# Shaping a minibinder against a helix-turn-helix regulator

The target was a helix-turn-helix transcriptional regulator from Bacillota.

Target sequence: MFSFRLKQLREKAGWTQEELAAKLNLTQSTIAYYENDRKKPTLENAKIIARLFNISLDFLIGFTDNINDVALKEEYNNYSISCDILEDIRKLSPQGKKDLENFIELLKLRDKQLEIKDN

Starting binder sequence: SAAMEVRRLVKKLIRLVKKAQKRAPNDKEVASIRVKNLDQAIFWFGKFLADPSTAPEVLKQLKIIEKNMFKELKAKGVLTDADAN

Predicted complex (target, then binder):
């Protein structure tokens, strides 16, 4: 599944095997081996490939069939939003951080109770 | 101060909900009691966080929420007077 998905992703991006190899700091022959199912990537290389194409590792390696253009777009925007939120949290006063923690805990408990009530 | 009391009471509500969840983890009626009271607590604590000058009004409402939730959970046998702290 990895080999097929890697080929699809590269072709959709409009890249040659050589161009993909350059972007990953790998050789063209390594990409050819990956796409022909003659070699498996290391976990580290699989992570780098997933990051390059902005997809989940689970999708890349075949744990899910779910190509989700909305999820890819949301992941891009969500990571940027998450960085902004983390920086905003760091700027809170010590009391502001404690208040935020308690508010989040209320929301988490609420979600848990809804699951029990509705199921 | 009213603000300190608001924060203390929110922590108490969290603790009581966690305790009730541990003692009756799958009880739908107990979960329903907790949902109603948590919705109200989220609203009032959120109001306090947005405008801390509302602390006296928020404190009054949180006291009502805590008292009602404790009474209902005690009636279900999930909490006891020892849990009142």
């Amino acid at each position: 599944m990895f080999s097929f998905r890697l080929k699809q992703l590269r072709e959709k991006a409009g890249w040659t095997q050589e161009e993909l190899a350059a972007k990953l700091n790998l050789t063209q022959s390594t990409i050819a081996y990956y796409e022909n199912d003659r070699k498996k990537p290391t976990l580290e290389n699989a992570k780098i490939i997933a990051r390059l194409f902005n997809i989940s590792l689970d999708f890349l390696i075949g744990f899910t069939d779910n190509i989700n253009d909305v999820a890819l777009k949301e992941e891009y925007n969500n990571y940027s939003i998450s960085c902004d939120i983390l920086e905003d949290i760091r700027k809170l006063s010590p009391q502001g951080k404690k208040d935020l923690e308690n508010f989040i805990e209320l929301l988490k408990l609420r979600d848990k109770q809804l699951e029990i009530k509705d199921n | 101060s009213a603000a300190m009391e608001v924060r203390r009471l929110v922590k108490k509500l969290i603790r009581l909900v966690k305790k009730a969840q541990k003692r009756a983890p799958n009880d739908k009626e107990v979960a329903s009691i907790r949902v109603k009271n948590l919705d109200q607590a989220i609203f009032w604590f959120g109001k306090f966080l947005a405008d801390p000058s509302t602390a006296p009004e928020v404190l009054k409402q949180l006291k009502i929420i805590e008292k009602n939730m404790f009474k209902e959970l005690k009636a279900k046998g999930v909490l006891t007077d020892a849990d009142a702290n």

Every structure here came from a model, and every effect on binding was predicted from those structures, not measured.

## Helix 2 and its neighbours

The first design put p.Val35Tyr, p.Ala41Ile and p.Phe43Tyr into the binder's second helix. Val35 had rested on the target's Gln113 and Leu114, Ala41 had grazed its Leu106, and Phe43 had no regular partner. Predicted binding was far stronger, and this became the template, the design on which further mutations were made. Tyr35 also reached target Arg110 and Lys117, while Ile41 settled onto Leu106. Both larger side chains probably filled spare room, though neither was tested alone.

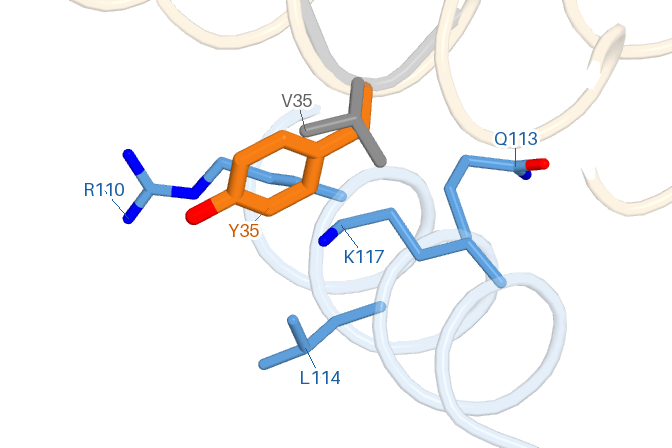
Here is p.Val35Tyr, with the old side chain gray, the new one orange, and target Arg110, Gln113, Leu114 and Lys117 blue. These views use one predicted model apiece and draw its polar contacts as dashes; the text follows the consensus of the predictions, so the two can differ.

Next came p.Asp27Tyr, p.Leu38Arg and p.Gly46Ala. Leu38 had lain against target Leu109 and Arg110, while the other two only brushed the target. This design ranked far worse. The model could not place it confidently, so repulsion between Arg38 and target Arg110 was only a guess.

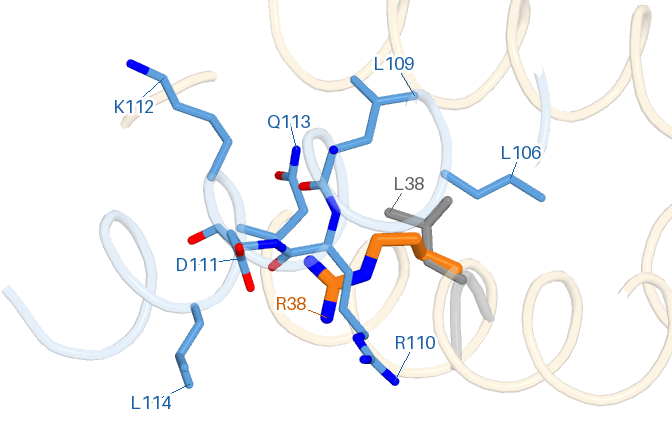
The mutation p.Leu38Arg is overlaid on the template's pose, near target Leu109, Arg110 and Gln113.

What about p.Lys28Arg, p.Phe45Ile and p.Gly46Tyr? Lys28 had met target Lys117 and Asn119, Phe45 had covered Asp99, Asn102, Phe103 and Leu106, and Gly46 had skimmed Phe103. The design came out far behind in the prediction. Arg28 added hydrogen bonds to the target's backbone and Tyr46 met Phe103, but Ile45 kept only Phe103. Losing the broad ring at 45 may have outweighed those gains.

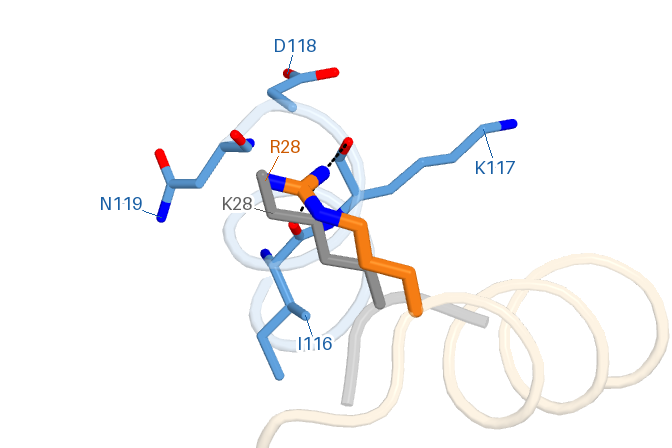
This view shows p.Lys28Arg beside target Ile116, Lys117 and Asn119.

Another design combined p.Lys18Leu, p.Tyr35Phe and p.Ile42Tyr. Lys18 had formed a salt bridge with target Glu105, Tyr35 had stretched from Arg110 to Lys117, and Ile42 had nestled among Phe103, Leu106, Leu107 and Arg110. By the model, it was much less likely to bind. No reliable pose emerged; crowding at 42 and the missing charge at 18 were both plausible causes.

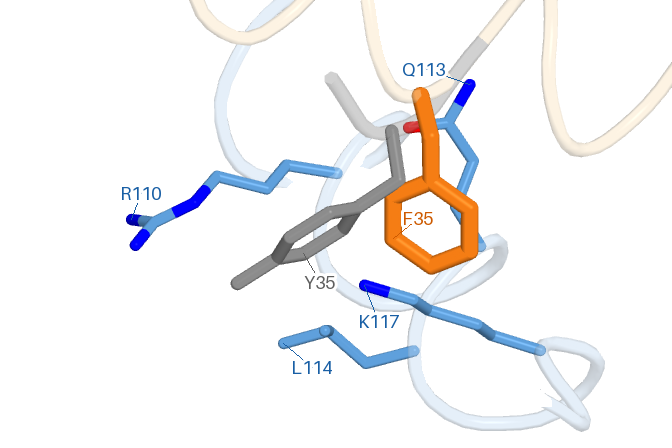
Target Arg110, Gln113, Leu114 and Lys117 surround p.Tyr35Phe.

## The contacts at Asn102 and Gln113

Then came p.Lys11Glu, p.Arg34Leu and p.Asn37Tyr. Lys11, in helix 1, had hardly reached target Asn102, Arg34 had hydrogen-bonded to Gln113, and Asn37 had no lasting contact. This design ranked better and became the template. Glu11 gained a hydrogen bond to Asn102, Leu34 still leaned on Gln113, and Tyr37 stayed off the target. The new bond may have helped, as may shedding positive charge near a lysine-rich target helix.

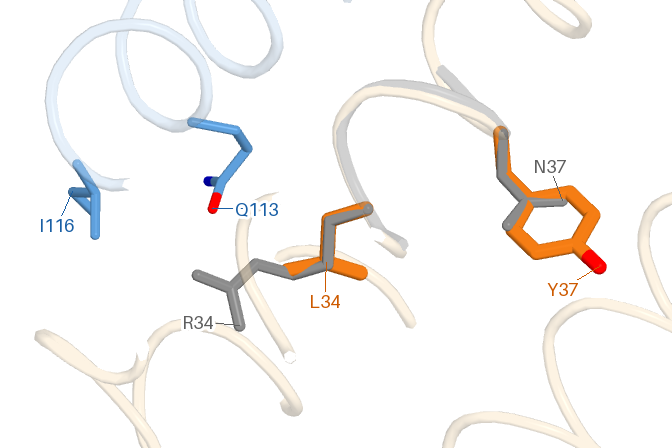
Both p.Arg34Leu and p.Asn37Tyr appear with target Gln113 and Ile116.

That template received p.Glu11Lys, p.Leu34Pro and p.Lys76Ala. Glu11 had bonded to target Asn102 and Leu34 had touched Gln113, while Lys76, in helix 3, lay outside the interface. Predicted binding was much weaker. The Asn102 bond vanished, and although Pro34 still met Gln113, proline lacks the backbone amide hydrogen that helices rely on and probably strained helix 2.

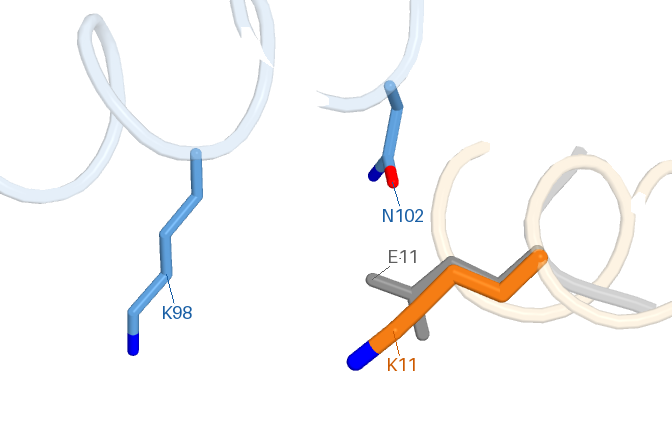
Here p.Glu11Lys faces target Lys98 and Asn102.

The following design carried p.Arg7Ala, p.Gln21Glu and p.Leu34Val. Arg7 had formed a salt bridge with target Asp99, while Gln21 had hydrogen-bonded to Gln113 and Leu34 had rested on it. It ranked worse. Val34 kept its contact, and Glu21 and Glu11 paired with target Lys112 and Lys98, respectively. Those salt bridges apparently did not repay the bonds lost at 7 and 21.

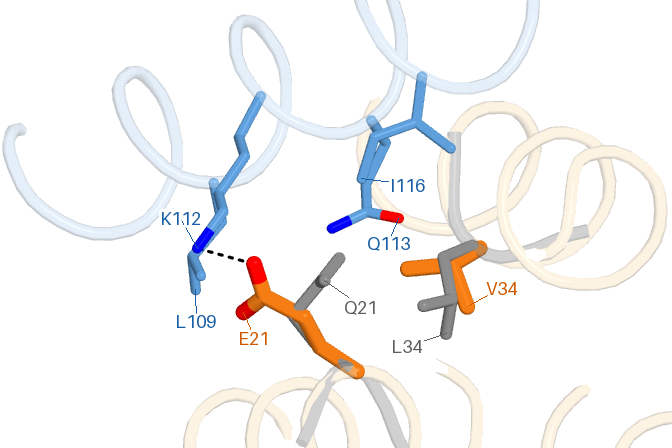
Target Leu109, Lys112, Gln113 and Ile116 are drawn with p.Gln21Glu and p.Leu34Val.

With p.Gln21Asn, p.Ala31Leu and p.Leu38Met, the chemistry changed little. Gln21 had bonded to target Gln113, Ala31 had fitted against Gln113, Ile116 and Lys117, and Leu38 against Leu109 and Arg110. The prediction put this design far behind. Without a trustworthy pose, contacts could not say why, though position 31 may have had little room.

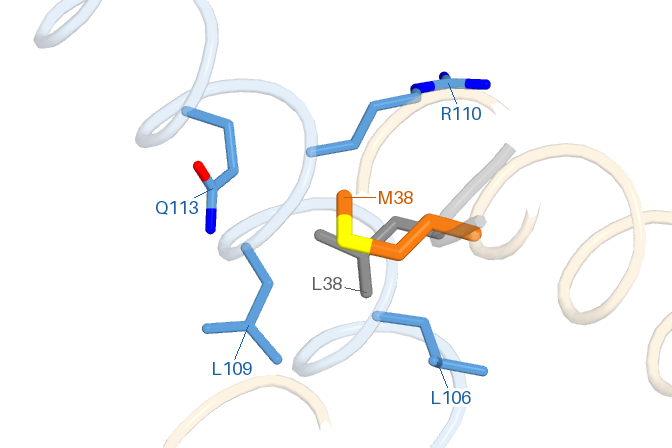
The mutation p.Leu38Met is shown among target Leu106, Leu109, Arg110 and Gln113.

Two of those sites changed again in p.Ala31Arg, p.Leu38Gln and p.Asp39Glu. Ala31 had sat by target Ile116 and Leu38 by Leu109, and Asp39 had paired with Arg110. The set was predicted to destabilize the complex greatly. Glu39 kept the salt bridge and Gln38 bonded to Leu109's backbone, but Arg31 made only glancing contact, and binder Lys28 and Tyr35 both lost Lys117. Bulk at 31 perhaps pried this end away.

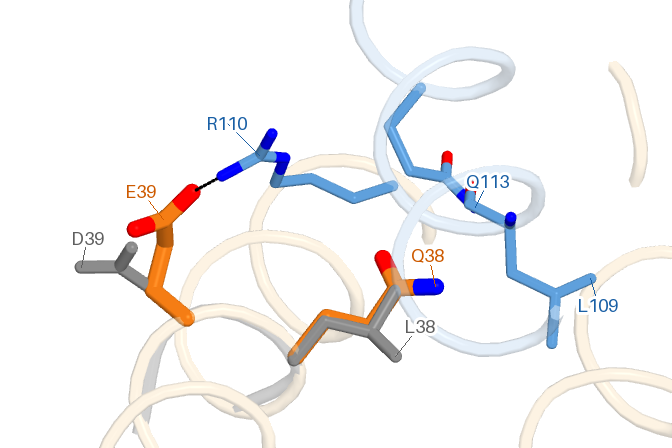
With the template overlaid on the new pose, p.Leu38Gln and p.Asp39Glu appear beside target Leu109, Arg110 and Gln113.

## The two ends of the target helix

Toward one end of the interface lay p.Arg7Asn, p.Ile14Thr and p.Phe45Asp. Arg7 had paired with target Asp99, Ile14 had touched Asn102, Glu105 and Leu106, and Phe45 had covered Asp99, Asn102 and Phe103. The result ranked far worse. Asn7 and Thr14 scarcely reached the target, and Asp45 held only Phe103. Lost nonpolar surface and a new negative charge near Asp99 were likely costs.

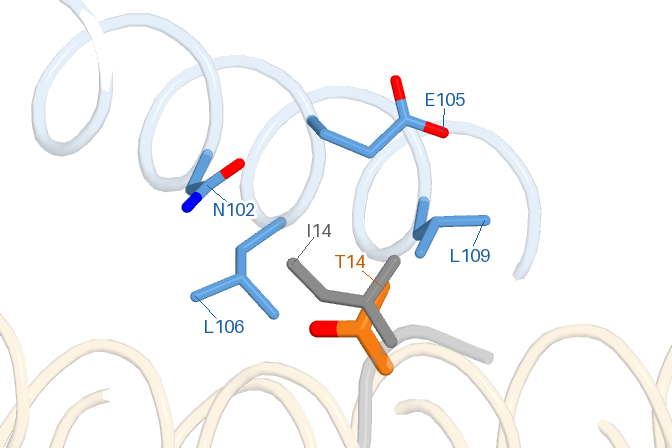
Here p.Ile14Thr lies opposite target Asn102, Glu105, Leu106 and Leu109.

At the other end came p.Asn26Asp, p.Ala31Trp and p.Leu34Arg. Asn26, in a loop, had grazed target Ile116, Ala31 had tucked against it, and Leu34 had met Gln113. Predicted binding was weaker. Asp26 found Lys117 and Trp31 found Lys112 and Leu114, but binder Gln21 and Lys28 lost their hydrogen bonds to Gln113 and Asn119. The large ring probably forced a rearrangement.

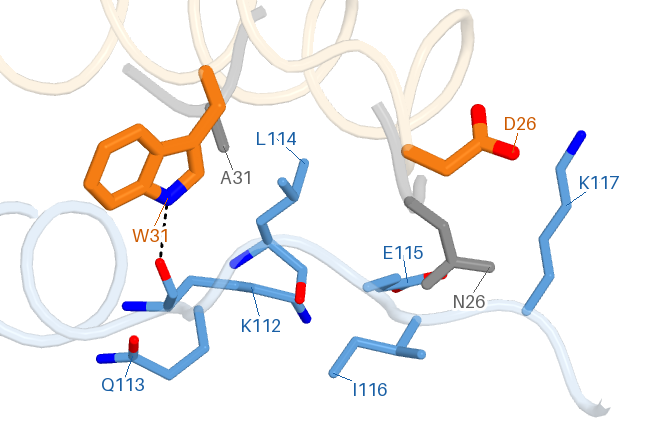
Target residues Lys112 through Lys117 accompany p.Ala31Trp and p.Asn26Asp.

## Around Glu105, Arg110 and Leu114

The next design brought p.Ile14Tyr, p.Tyr35His and p.Asp39Trp. Ile14 had lain by target Glu105 and Leu106, Tyr35 along Arg110, Leu114 and Lys117, and Asp39 had paired with Arg110. It was far less likely to bind, by the model. His35 kept its partners and Tyr14 bonded to Glu105, but the salt bridges from binder positions 18 and 39 both disappeared, which may explain the drop.

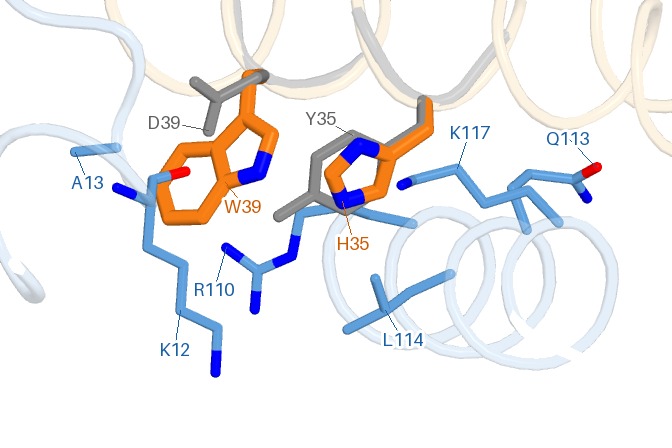
The template is overlaid on the new pose to show p.Tyr35His and p.Asp39Trp near target Arg110, Leu114 and Lys117.

And p.Lys18Arg, p.Lys28Trp and p.Leu38Asp? Lys18 had paired with target Glu105, Lys28 had bonded to Asn119's backbone, and Leu38 had covered Leu109 and Arg110. This one came out behind in the prediction. Arg18 preserved the salt bridge, but Trp28 lost the hydrogen bond, and Asp38 left Leu109 while bonding to Arg110's backbone. A carboxylate probably suited that greasy spot poorly.

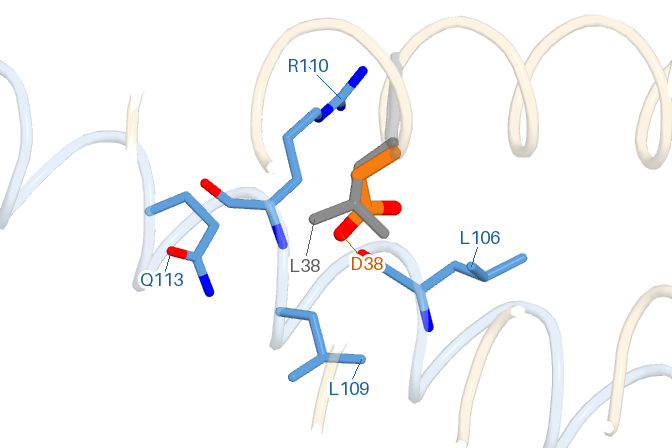
This is p.Leu38Asp among target Leu106, Leu109, Arg110 and Gln113.

The same lysines changed in p.Lys18His and p.Lys28Phe, joined by p.Tyr35Ala. They had held target Glu105 and Asn119, while Tyr35 had lain across Arg110, Leu114 and Lys117. The design ranked worse. His18 offered a hydrogen bond in place of the salt bridge, and Phe28 and Ala35 only skimmed the target, so each mutation could have contributed.

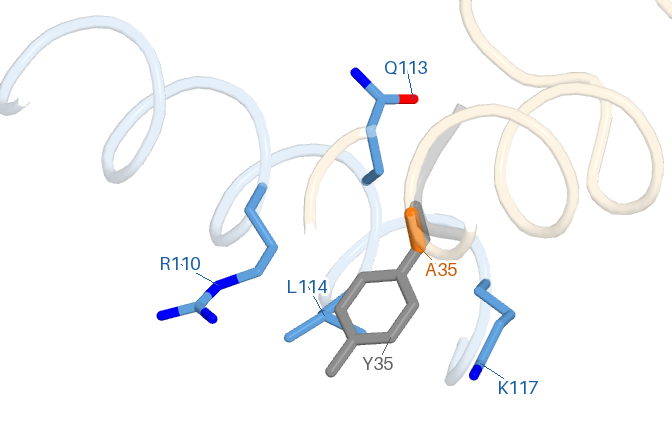
Target Arg110, Gln113, Leu114 and Lys117 frame p.Tyr35Ala.

Then followed p.Lys19Arg, p.Leu34Arg and p.Tyr35Val. Lys19 had no regular partner, Leu34 had touched target Gln113, and Tyr35 had spanned Arg110 to Lys117. Together they were predicted to destabilize the complex. Arg34 regained its hydrogen bond to Gln113, but Val35 reached only Gln113 and Leu114, suggesting that tyrosine's reach mattered.

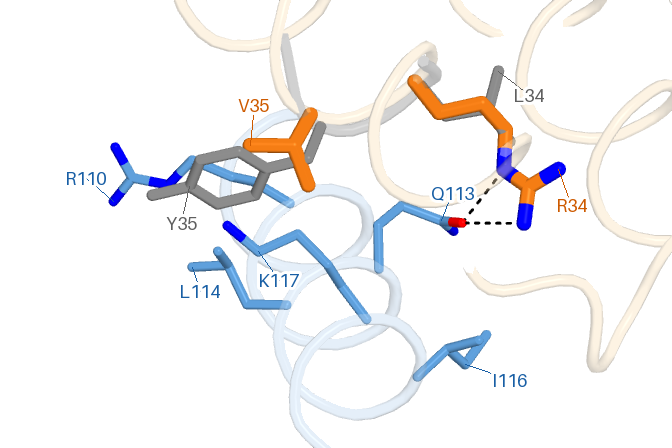
Here p.Tyr35Val and p.Leu34Arg sit by target Arg110, Gln113, Leu114 and Lys117.

Another design held p.Ile14Val, p.Asn26Met and p.Tyr35Leu. Ile14 had touched target Asn102, Glu105 and Leu106, Asn26 had brushed Ile116, and Tyr35 had extended to Lys117. Binding was predicted to be weaker. Val14 kept only Leu106, Met26 added no contact, and Leu35 fell short of Lys117. The smaller side chains at 14 and 35 probably left the fit looser.

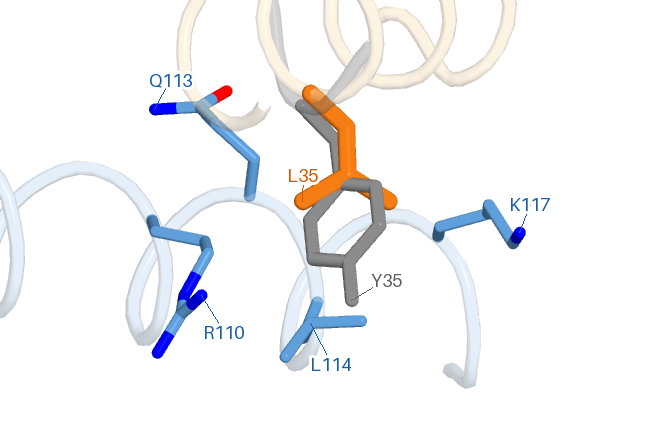
The mutation p.Tyr35Leu appears with target Arg110, Gln113, Leu114 and Lys117.

## From Asp99 to Leu109

In helix 1 came p.Arg7His, p.Val10Ala and p.Gln21Met. Arg7 had paired with target Asp99, Val10 had grazed Asn102 and Leu106, and Gln21 had bonded to Gln113. The model judged this design less likely to bind. His7 hydrogen-bonded to Asp99, Ala10 lost touch, and Met21 lay against Leu109, Lys112 and Gln113. That extra packing seemingly could not replace the original polar pairings.

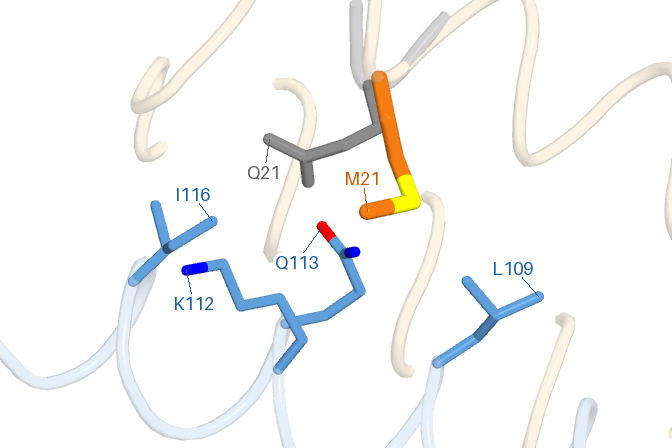
Target Leu109, Lys112, Gln113 and Ile116 are shown around p.Gln21Met.

Helix 2 then received p.Leu38Ser, p.Ile41Tyr and p.Phe45Asn. Leu38 had covered target Leu109 and Arg110, Ile41 had met Leu106, and Phe45 had lain over Asp99, Asn102 and Phe103. It ranked far worse. Tyr41 stayed on Leu106, but Ser38 lost Leu109, and Asn45 touched just Phe103 and Leu106. Small polar groups were probably poor cover for this hydrophobic stretch.

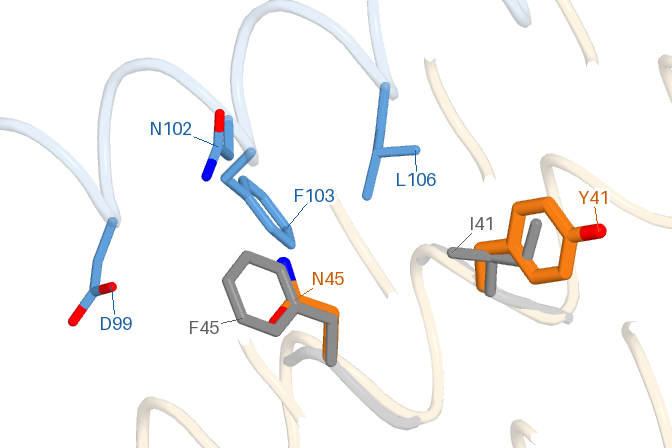
Both p.Phe45Asn and p.Ile41Tyr are drawn with target Asp99, Asn102, Phe103 and Leu106.

A further design joined p.Met4Tyr, p.Arg7Asp and p.Asp39Val. Met4 had made no consistent contact, while Arg7 and Asp39 had formed salt bridges with target Asp99 and Arg110. Predicted binding was far weaker. The pose was too uncertain to interpret, but neither pairing remained chemically possible, and Asp7 may have repelled Asp99.

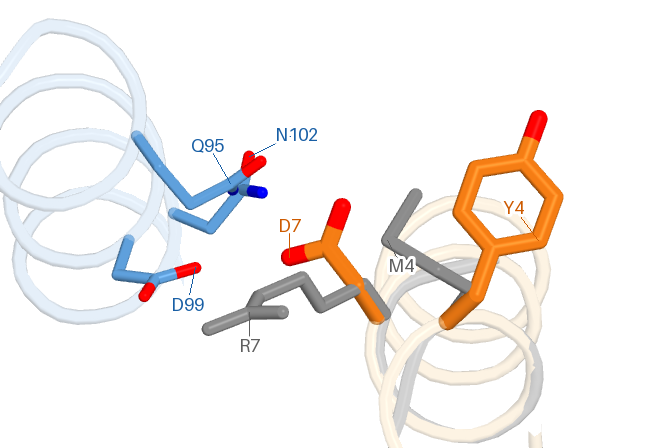
Overlaid on the template's pose, p.Arg7Asp and p.Met4Tyr appear near target Gln95, Asp99 and Asn102.

## The whole interface

The best design was the fifth, which ranked far better than the start. It carried p.Val35Tyr, p.Ala41Ile and p.Phe43Tyr, together with p.Lys11Glu, p.Arg34Leu and p.Asn37Tyr.

Final binder sequence: SAAMEVRRLVEKLIRLVKKAQKRAPNDKEVASILYKYLDQIIYWFGKFLADPSTAPEVLKQLKIIEKNMFKELKAKGVLTDADAN

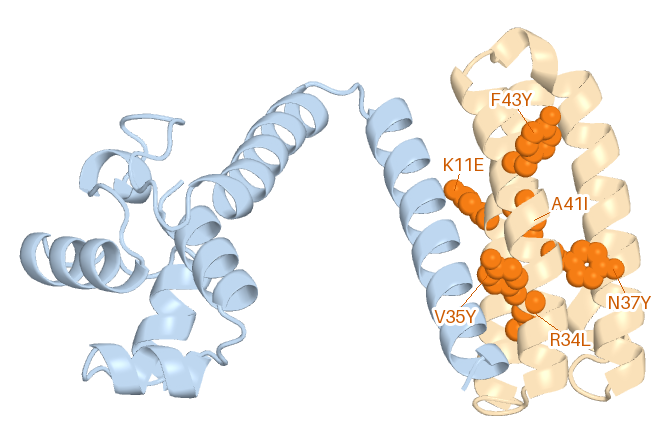
The final complex has the target pale blue, the binder pale orange and the mutated side chains as orange spheres.

So what did this target want? Because mutations came in groups, each position's role remained an inference. The predictions favored a hydrophobic centre, with binder Ile14, Leu38, Ile41, Ile42 and the aromatic Phe45 covering target Phe103, Leu106, Leu107 and Leu109. They also favored a long aromatic tyrosine at 35 and a small alanine at 31.

Around that centre, they favored complementary charges: binder Arg7, Lys18 and Asp39 opposite target Asp99, Glu105 and Arg110. Binder Glu11, Gln21 and Lys28 supplied hydrogen bonds to target Asn102, Gln113 and the backbone of Asn119.

The things to avoid, by these predictions, were polar residues at 38 and 45, bulk at 31, shorter side chains at 14 and 35, proline within helix 2, and giving up an existing salt bridge for new contacts elsewhere.